The target is Group-specific protein, from Bacillales.

Target sequence: MLKRVLLHICIFLLFSPNTMAQTQEIQIFDINQDMVIKHLPISTDIQQEVEYILKGINGVYVKYNPIPNTGLMIRIPLEPTIMVRTQWFDDLVDEVTLIFTDHESPYLMVFDDENKPYFLTFKGDTIKLLTLLNFY

Starting nanobody (both chains are numbered sequentially): QVQLQESGGGLVQPGGSLRLSCAASGSSIRNYYMGWYRQAPGKQRELVAAISDAGGTAYADSVKGRFTISRDNAKNTVYLQMNSLKPEDTAVYYCTALRVGRGEQYWGQGTQVTVSS

Predicted starting complex, target first:
Amino acid sequence: MLKRVLLHICIFLLFSPNTMAQTQEIQIFDINQDMVIKHLPISTDIQQEVEYILKGINGVYVKYNPIPNTGLMIRIPLEPTIMVRTQWFDDLVDEVTLIFTDHESPYLMVFDDENKPYFLTFKGDTIKLLTLLNFY
Amino acid sequence: QVQLQESGGGLVQPGGSLRLSCAASGSSIRNYYMGWYRQAPGKQRELVAAISDAGGTAYADSVKGRFTISRDNAKNTVYLQMNSLKPEDTAVYYCTALRVGRGEQYWGQGTQVTVSS
Repeated sequence: MLKRVLLHICIFLLFSPNTMAQTQEIQIFDINQDMVIKHLPISTDIQQEVEYILKGINGVYVKYNPIPNTGLMIRIPLEPTIMVRTQWFDDLVDEVTLIFTDHESPYLMVFDDENKPYFLTFKGDTIKLLTLLNFY
Repeated sequence: QVQLQESGGGLVQPGGSLRLSCAASGSSIRNYYMGWYRQAPGKQRELVAAISDAGGTAYADSVKGRFTISRDNAKNTVYLQMNSLKPEDTAVYYCTALRVGRGEQYWGQGTQVTVSS
């Protein structure tokens, strides 16, 4: 819990301090502008699409700096939690952060039960999720 | 910077077909999510179809099974094949390009589609 709160504080210092009180909503953070640019409610359709993405996890993100200097992060709370069982991560997940950069495929961040962050790659297309988020 | 130009609109009878094209210039669309929106007079702009850089697609419920989005990265062009057209499909159709990692979105000027007897 404390490590997750500290990591969320670091991400939320990039987002906004007030977003910690809204754990049941989706937040879209623009790294370039250093701000949350959109808030959305969670929904069953979005939860199902995130579950599809989580089932597509196929490795660990191994680049030098997993939190990029530019790009977009989409924090999606999950209710109910989703059990993720892979060789790289095996735990209940109560949120997923999707990370979009300019030069590579998106990847994701999740926390384990000790609030340690894991950055994971996945197979699967984000187009349906982005459509559900009204990103167009 | 990406510039988008739509073409292929026009007048067509109900049940007919049209193929819209969106030609991009200025940059390759290879890394862009591409989409088609439409707007009828007095209505809000709505998503019709979208296609990711990896080729995944999404469609509005009102057009599923009738419309197909595709891309040809070598020609820097996105297409919307519209079949079984209905009067409700009458609108200006806009092409859009989205670079998610940069937060950049570009729009074309639109092409009119009119479905009428």

Every structure and every effect on binding described here is a computer prediction, not a measurement.

Problem: The binder's Gly56, in CDR2, makes a backbone hydrogen bond to the target's Asp125, and its Leu98, in CDR3, rests on Phe135 and Tyr136. Is the target predicted to be bound less tightly with leucine in place of Gly56 and glycine in place of Leu98?

Solution: Yes, far less tightly, and the starting nanobody remains the parent sequence. No reliable binding arrangement emerges. Leucine may crowd a close backbone approach, while glycine removes a hydrophobic contact. Either could be responsible.

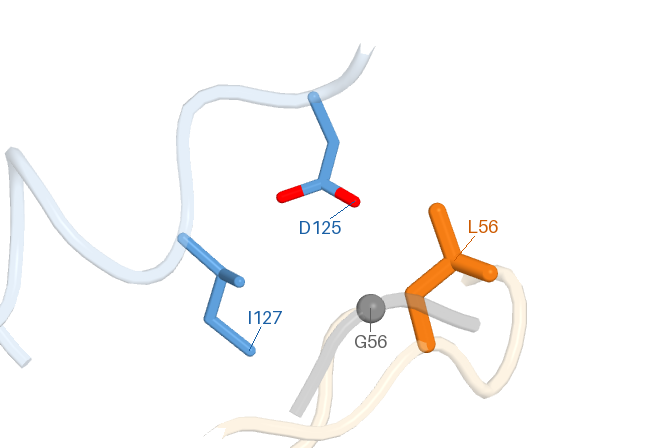
Leucine in place of Gly56 near Asp125 and Ile127, with the old side chain in gray, the new in orange and target residues in blue. The close-ups each come from a single predicted structure, whose polar contacts are dashed; the text follows the consensus of the predictions, so the two can differ.

Problem: Ala58 in CDR2 lies against the target's Lys128, and Gly101 in CDR3 only grazes the area around the target's Phe100. Is it true that valine in place of Ala58 and alanine in place of Gly101 would leave predicted binding unaffected?

Solution: No, it would rise, and this design becomes the parent sequence. Val58 reaches Ile127, Lys128 and Thr131 on a target helix, although the binder's Leu47 loses Thr131. Ala101 settles against the target's Phe100, Thr101 and Asp102. Both modest enlargements plausibly fill spare room.

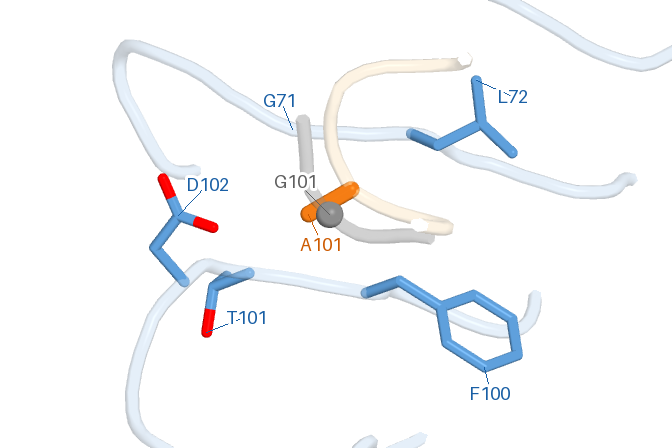
Alanine in place of Gly101, with the target's Gly71, Leu72, Phe100, Thr101 and Asp102.

Problem: In CDR2, Thr57 brushes the target's Ile127, while Val58 contacts Ile127, Lys128 and Thr131. Are asparagine in place of Thr57 and histidine in place of Val58 likely to strengthen predicted binding?

Solution: No, they probably weaken it, so both are dropped. Asn57 stays peripheral, His58 keeps only Ile127, and the binder's Val100 loses Phe135. Histidine's ring may fit the helix poorly, though the change at 57 could also matter.

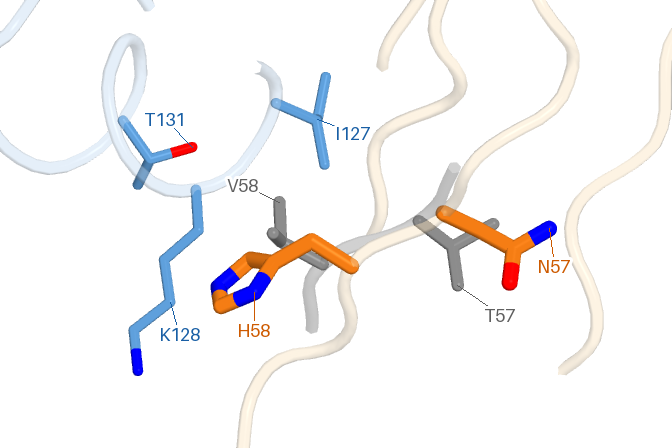
Histidine in place of Val58 and asparagine in place of Thr57, with the target's Ile127, Lys128 and Thr131.

Problem: Gly56 hydrogen-bonds to the target's Asp125, and Arg99 in CDR3 forms a salt bridge with the target's Asp102. With alanine in place of Gly56 and serine in place of Arg99, is the prediction better, worse or a tie?

Solution: Worse, and the parent sequence stands. Ala56 touches Asp125 without the hydrogen bond, and Ser99 hardly reaches Asp102. The binder's Asp53 also ends up near Asp125, pairing like charges. Both target aspartates lose a favorable partner, which probably explains the drop.

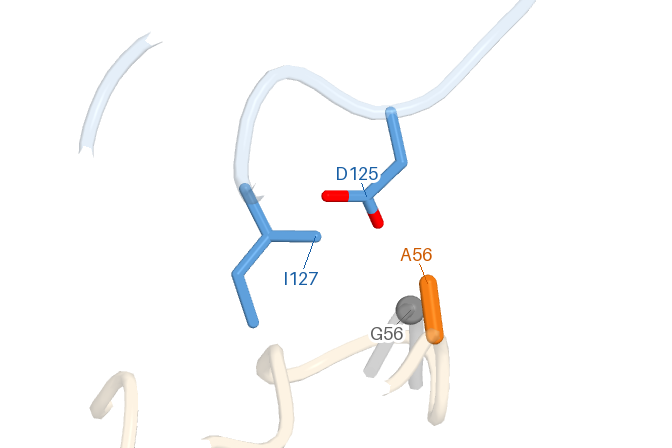
Alanine in place of Gly56, with the target's Asp125 and Ile127.

Problem: Val58 sits on the target's Ile127, Lys128 and Thr131, and Ala101 on its Phe100, Thr101 and Asp102. In what direction, if any, would tyrosine in place of Val58 and proline in place of Ala101 move predicted binding?

Solution: Sharply downward, and neither is kept. The complex cannot be modelled with confidence. Tyrosine may be too bulky beside the helix, or proline may constrain CDR3 awkwardly.

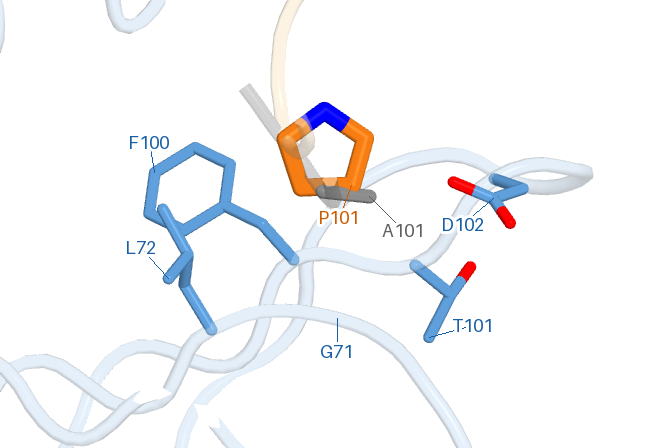
Proline in place of Ala101, with the target's Gly71, Leu72, Phe100, Thr101 and Asp102.

Problem: Neither Met34 in CDR1 nor Gly103 in CDR3 has a steady contact with the target. Is it predicted to be bound less tightly with phenylalanine in place of Met34 and asparagine in place of Gly103?

Solution: No, more tightly, and both join the parent sequence. Asn103 meets Ile37 on a target strand and Phe34 grazes Tyr136, while the binder's Val100 loses Phe135. Asparagine may usefully extend the interface, and phenylalanine may act through the nanobody's core, where this position usually points.

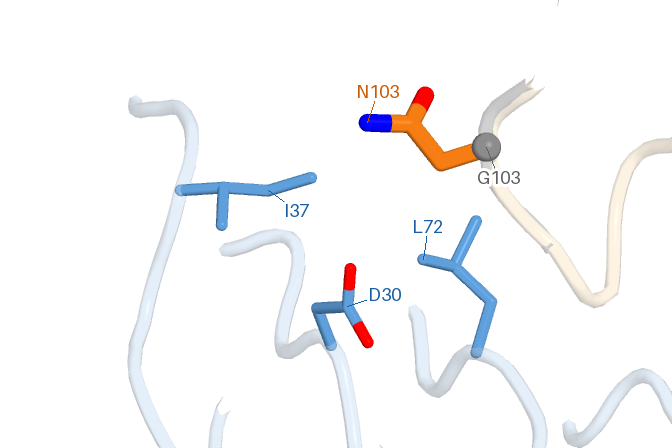
Asparagine in place of Gly103, with the target's Asp30, Ile37 and Leu72.

Problem: Gly35 in CDR1 lightly touches the target's Tyr136, and Val100 in CDR3 rests on its Phe100 and Leu130. Is it true that asparagine in place of Gly35 and leucine in place of Val100 would leave predicted binding unaffected?

Solution: No, it would drop, so the parent sequence stays. Asn35 presses on Tyr136, Leu100 adds Leu72 and Phe135, and the backbone of Ala101 bonds to the target's Asn32. However, the binder's Ala50 loses Ile127 and its Ala101 loses Phe100. The larger side chains may gain contacts by displacing their neighbors.

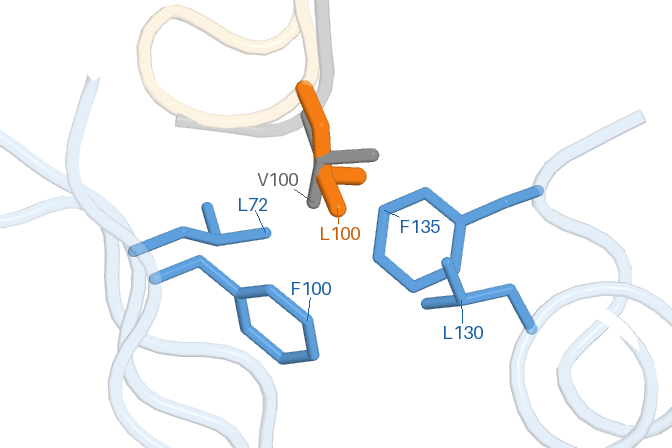
Leucine in place of Val100, with the target's Leu72, Phe100, Leu130 and Phe135.

Problem: In CDR2, Ala50 nestles against the target's Ile127 and Tyr136, and Gly55 skims Asp125. Are isoleucine in place of Ala50 and lysine in place of Gly55 likely to strengthen predicted binding?

Solution: No, they probably weaken it greatly, and both are discarded. Ile50 adds Thr131, but the binder's Val58 loses that residue and its Leu47 loses Tyr136. Lys55 finds no steady partner. Isoleucine may wedge the surfaces apart, or the loop may need glycine's flexibility.

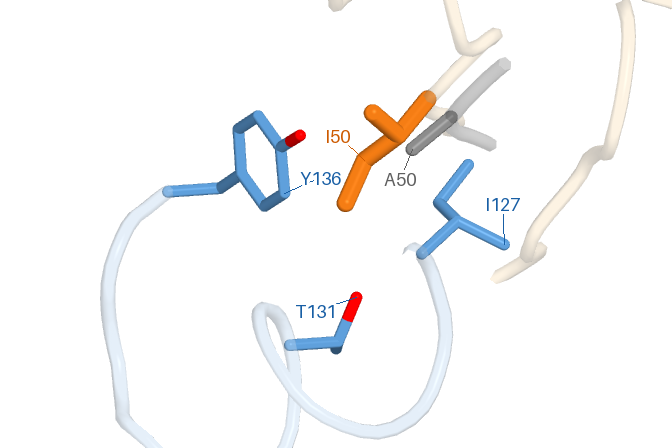
Isoleucine in place of Ala50, with the target's Ile127, Thr131 and Tyr136.

Problem: In CDR2, Ile51 makes glancing contact with the target's Ile127 and Tyr136, as Ala54 does with Asp125. With valine in place of Ile51 and tyrosine in place of Ala54, is the prediction better, worse or a tie?

Solution: Worse, leaving the parent sequence as it is. Val51 keeps the same faint contacts, and Tyr54 leans on the target's Ser105 and hydrogen-bonds to it. These contacts do not explain the decline.

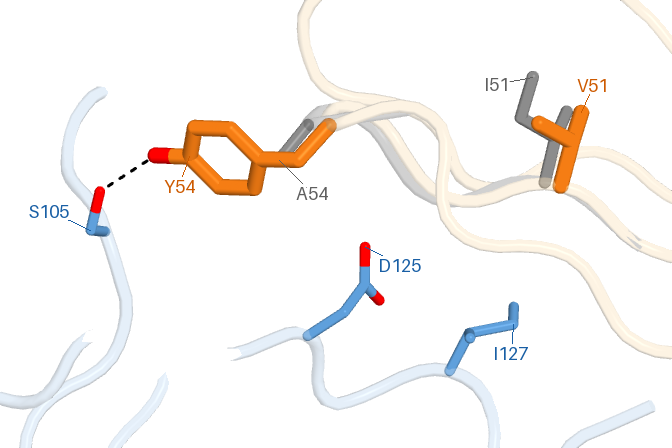
Tyrosine in place of Ala54 and valine in place of Ile51, with the target's Ser105, Asp125 and Ile127.

Problem: Ser52 in CDR2 hydrogen-bonds to the target's Asp125 and lies against Ile127, which Thr57 brushes. In what direction, if any, would histidine in place of Ser52 and isoleucine in place of Thr57 move predicted binding?

Solution: Steeply downward, and neither is carried forward. No dependable complex is modelled. A ring may not fit where serine's small hydroxyl reaches Asp125, although isoleucine could share the blame.

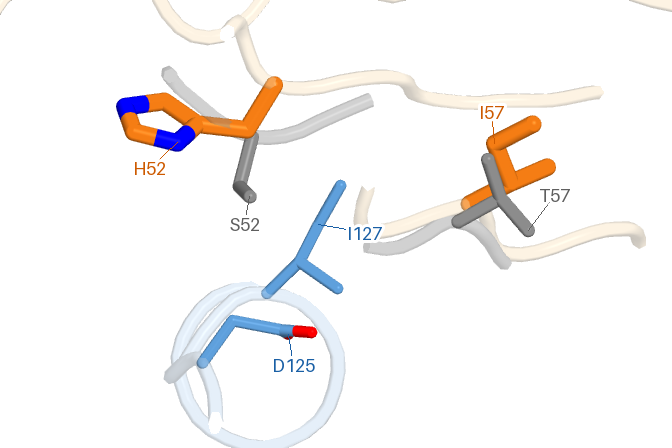
Histidine in place of Ser52 and isoleucine in place of Thr57, with the target's Asp125 and Ile127.

Problem: The binder's Ala101 contacts the target's Phe100, Thr101 and Asp102, and its CDR3 neighbor Arg102 forms a salt bridge with that aspartate. Is the target predicted to be bound less tightly with tryptophan in place of Ala101 and lysine in place of Arg102?

Solution: Yes, less tightly, so the parent sequence holds. Trp101 touches the same residues as alanine, and the binder's Asn103 gains Leu72. But Lys102 has no steady contact, and Arg99 also loses its salt bridge. Leaving Asp102 without either partner is a plausible cause.

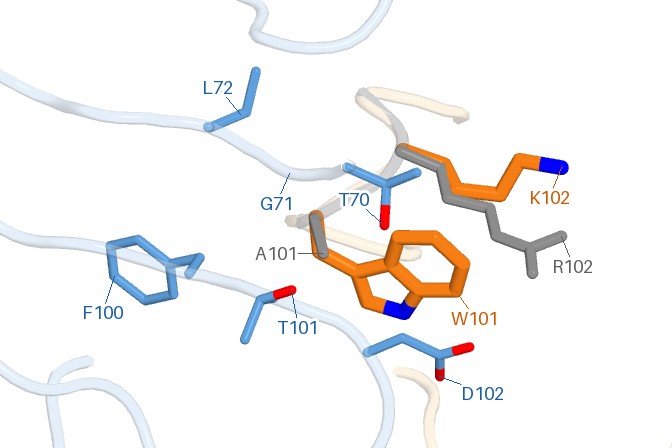
Tryptophan in place of Ala101 and lysine in place of Arg102, with the target's Thr70, Gly71, Leu72, Phe100, Thr101 and Asp102.

Problem: Asn31 in CDR1 hydrogen-bonds to the backbone of the target's Asp102. Is it true that isoleucine in place of Asn31 would leave predicted binding unaffected?

Solution: No, it would rise, and Ile31 enters the parent sequence. Isoleucine only grazes Asp102, the binder's Arg102 loses its salt bridge, and Ala101 loses the target's Phe100. The gain belongs to this single change, yet the contacts do not account for it.

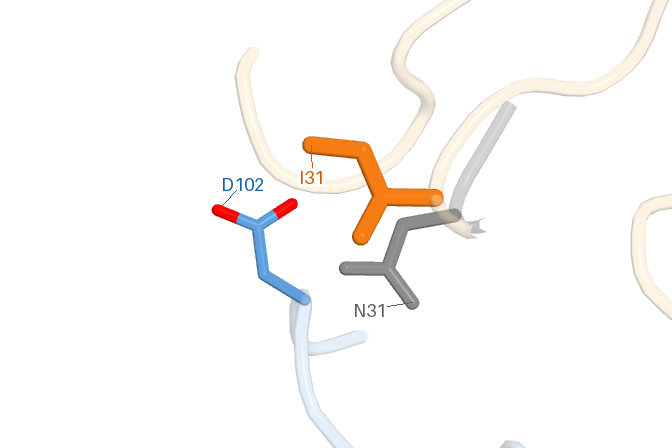
Isoleucine in place of Asn31, with the target's Asp102.

Problem: Tyr33 in CDR1 hydrogen-bonds to the target's Thr126 and lies on Ile127, Leu130 and Tyr136, while Gly35 just reaches Tyr136. Are phenylalanine in place of Tyr33 and aspartate in place of Gly35 likely to strengthen predicted binding?

Solution: No, they probably weaken it, and neither is kept. Phe33 retains the packing but lacks the hydroxyl that bonds to Thr126. Asp35 presses on Tyr136, and the binder's Ala50 loses Ile127, as it did in the Asn35 design. The missing bond, crowding at 35 or a partly buried charge could each contribute.

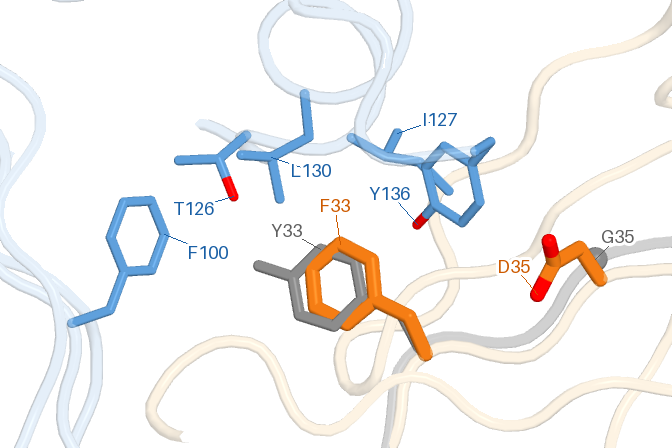
Phenylalanine in place of Tyr33 and aspartate in place of Gly35, with the target's Phe100, Thr126, Ile127, Leu130 and Tyr136.

Problem: Phe34 now makes a backbone hydrogen bond to the target's Tyr136, and Ala101 touches the target's Thr101 and Asp102. With methionine in place of Phe34 and proline in place of Ala101, is the prediction better, worse or a tie?

Solution: Worse, so both are set aside. Met34 loses the bond to Tyr136. Pro101 adds the target's Phe100 and a backbone bond to its Asn32, and the binder's Arg102 regains its salt bridge. Phenylalanine may position CDR1 better, though proline could also strain CDR3.

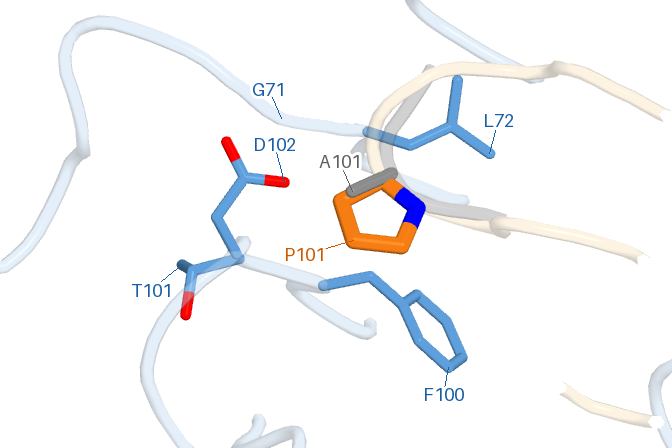
Proline in place of Ala101, with the target's Gly71, Leu72, Phe100, Thr101 and Asp102.

Problem: Val58 now rests on the target's Ile127 and Lys128. In what direction, if any, would aspartate in place of Val58 move predicted binding?

Solution: It stays about level, and the parent sequence keeps valine. Asp58 touches only Ile127, with no salt bridge to Lys128, and the binder's Tyr33 loses Tyr136. Compact size may matter more here than hydrophobicity, which would fit the declines in the histidine and tyrosine designs.

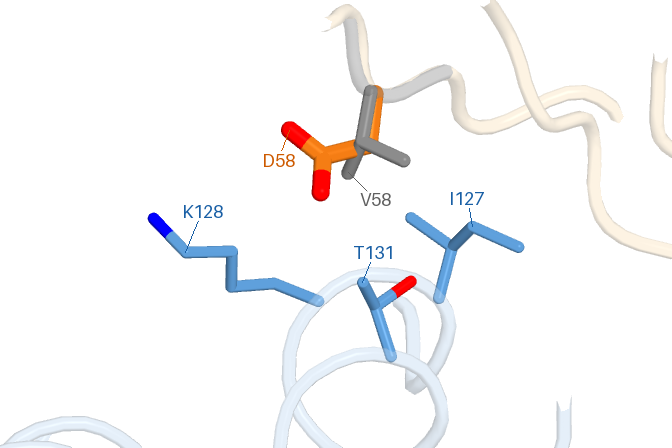
Aspartate in place of Val58, with the target's Ile127, Lys128 and Thr131.

Problem: Tyr33 bonds to the target's Thr126 and covers Ile127, Leu130 and Tyr136. Is the target predicted to be bound less tightly with arginine in place of Tyr33?

Solution: No, about equally tightly, and tyrosine stays. Arg33 keeps the Thr126 bond, still touches Leu130 and Tyr136, and adds a salt bridge to Asp125. It gives up Ile127, as does the binder's Ala50, and Val100 loses Leu130. The new charge pair seems to offset the lost packing.

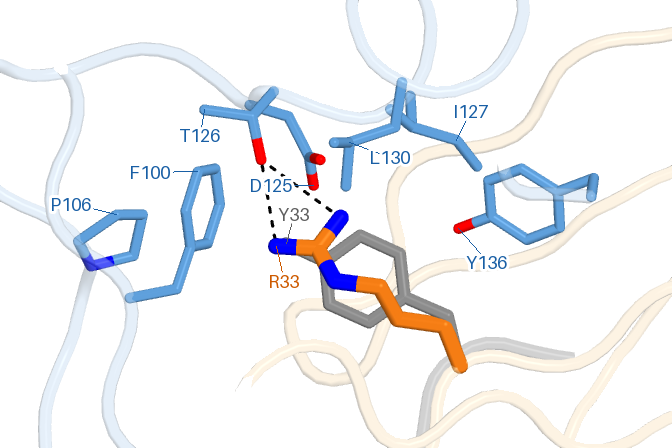
Arginine in place of Tyr33, with the target's Phe100, Pro106, Asp125, Thr126, Ile127, Leu130 and Tyr136.

The best design carries Ile31, Phe34, Val58, Ala101 and Asn103. It is predicted to bind far better than the starting nanobody, with a confidently modelled interface.

Final sequence: QVQLQESGGGLVQPGGSLRLSCAASGSSIRIYYFGWYRQAPGKQRELVAAISDAGGTVYADSVKGRFTISRDNAKNTVYLQMNSLKPEDTAVYYCTALRVARNEQYWGQGTQVTVSS

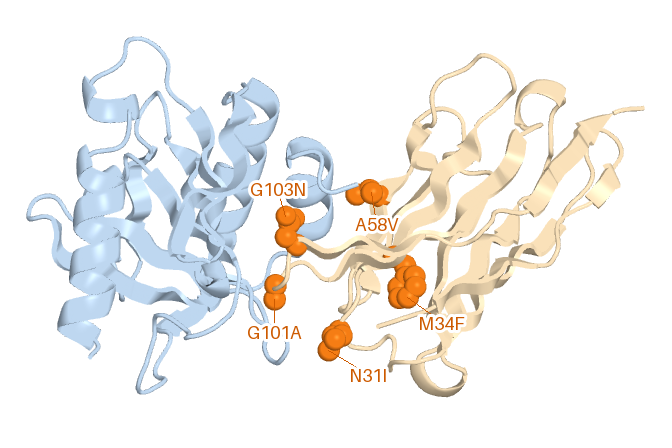
The whole final complex, with the target in pale blue, the binder in pale orange and side chains that differ from the start as orange spheres.

The predictions favor a binder that covers the target's hydrophobic Ile127, Leu130, Phe135 and Tyr136. The binder's Tyr33, Leu47, Ala50, Val58, Leu98 and Val100 share this work, while Tyr37 and the backbone of Phe34 hydrogen-bond to Tyr136. Position 33 seems to need a long side chain that can also bond to the target's Thr126, with tyrosine and arginine about equal. Position 58 appears to suit a compact one.

They also favor partners for the target's aspartates: small Ser52 and the Gly56 backbone for Asp125, and Arg99 for Asp102. Toward the edge, they favor isoleucine at 31, alanine at 101 and asparagine at 103, beside the target's Ile37.

The main thing to avoid appears to be bulk at close-fitting sites. Designs enlarging binder positions 35, 50, 52 or 56, or putting a ring at 58 or 101, all have weaker predicted binding, though each carries a second change. Several of them gain contacts and still decline, so an added contact is worth weighing against what its neighbors lose.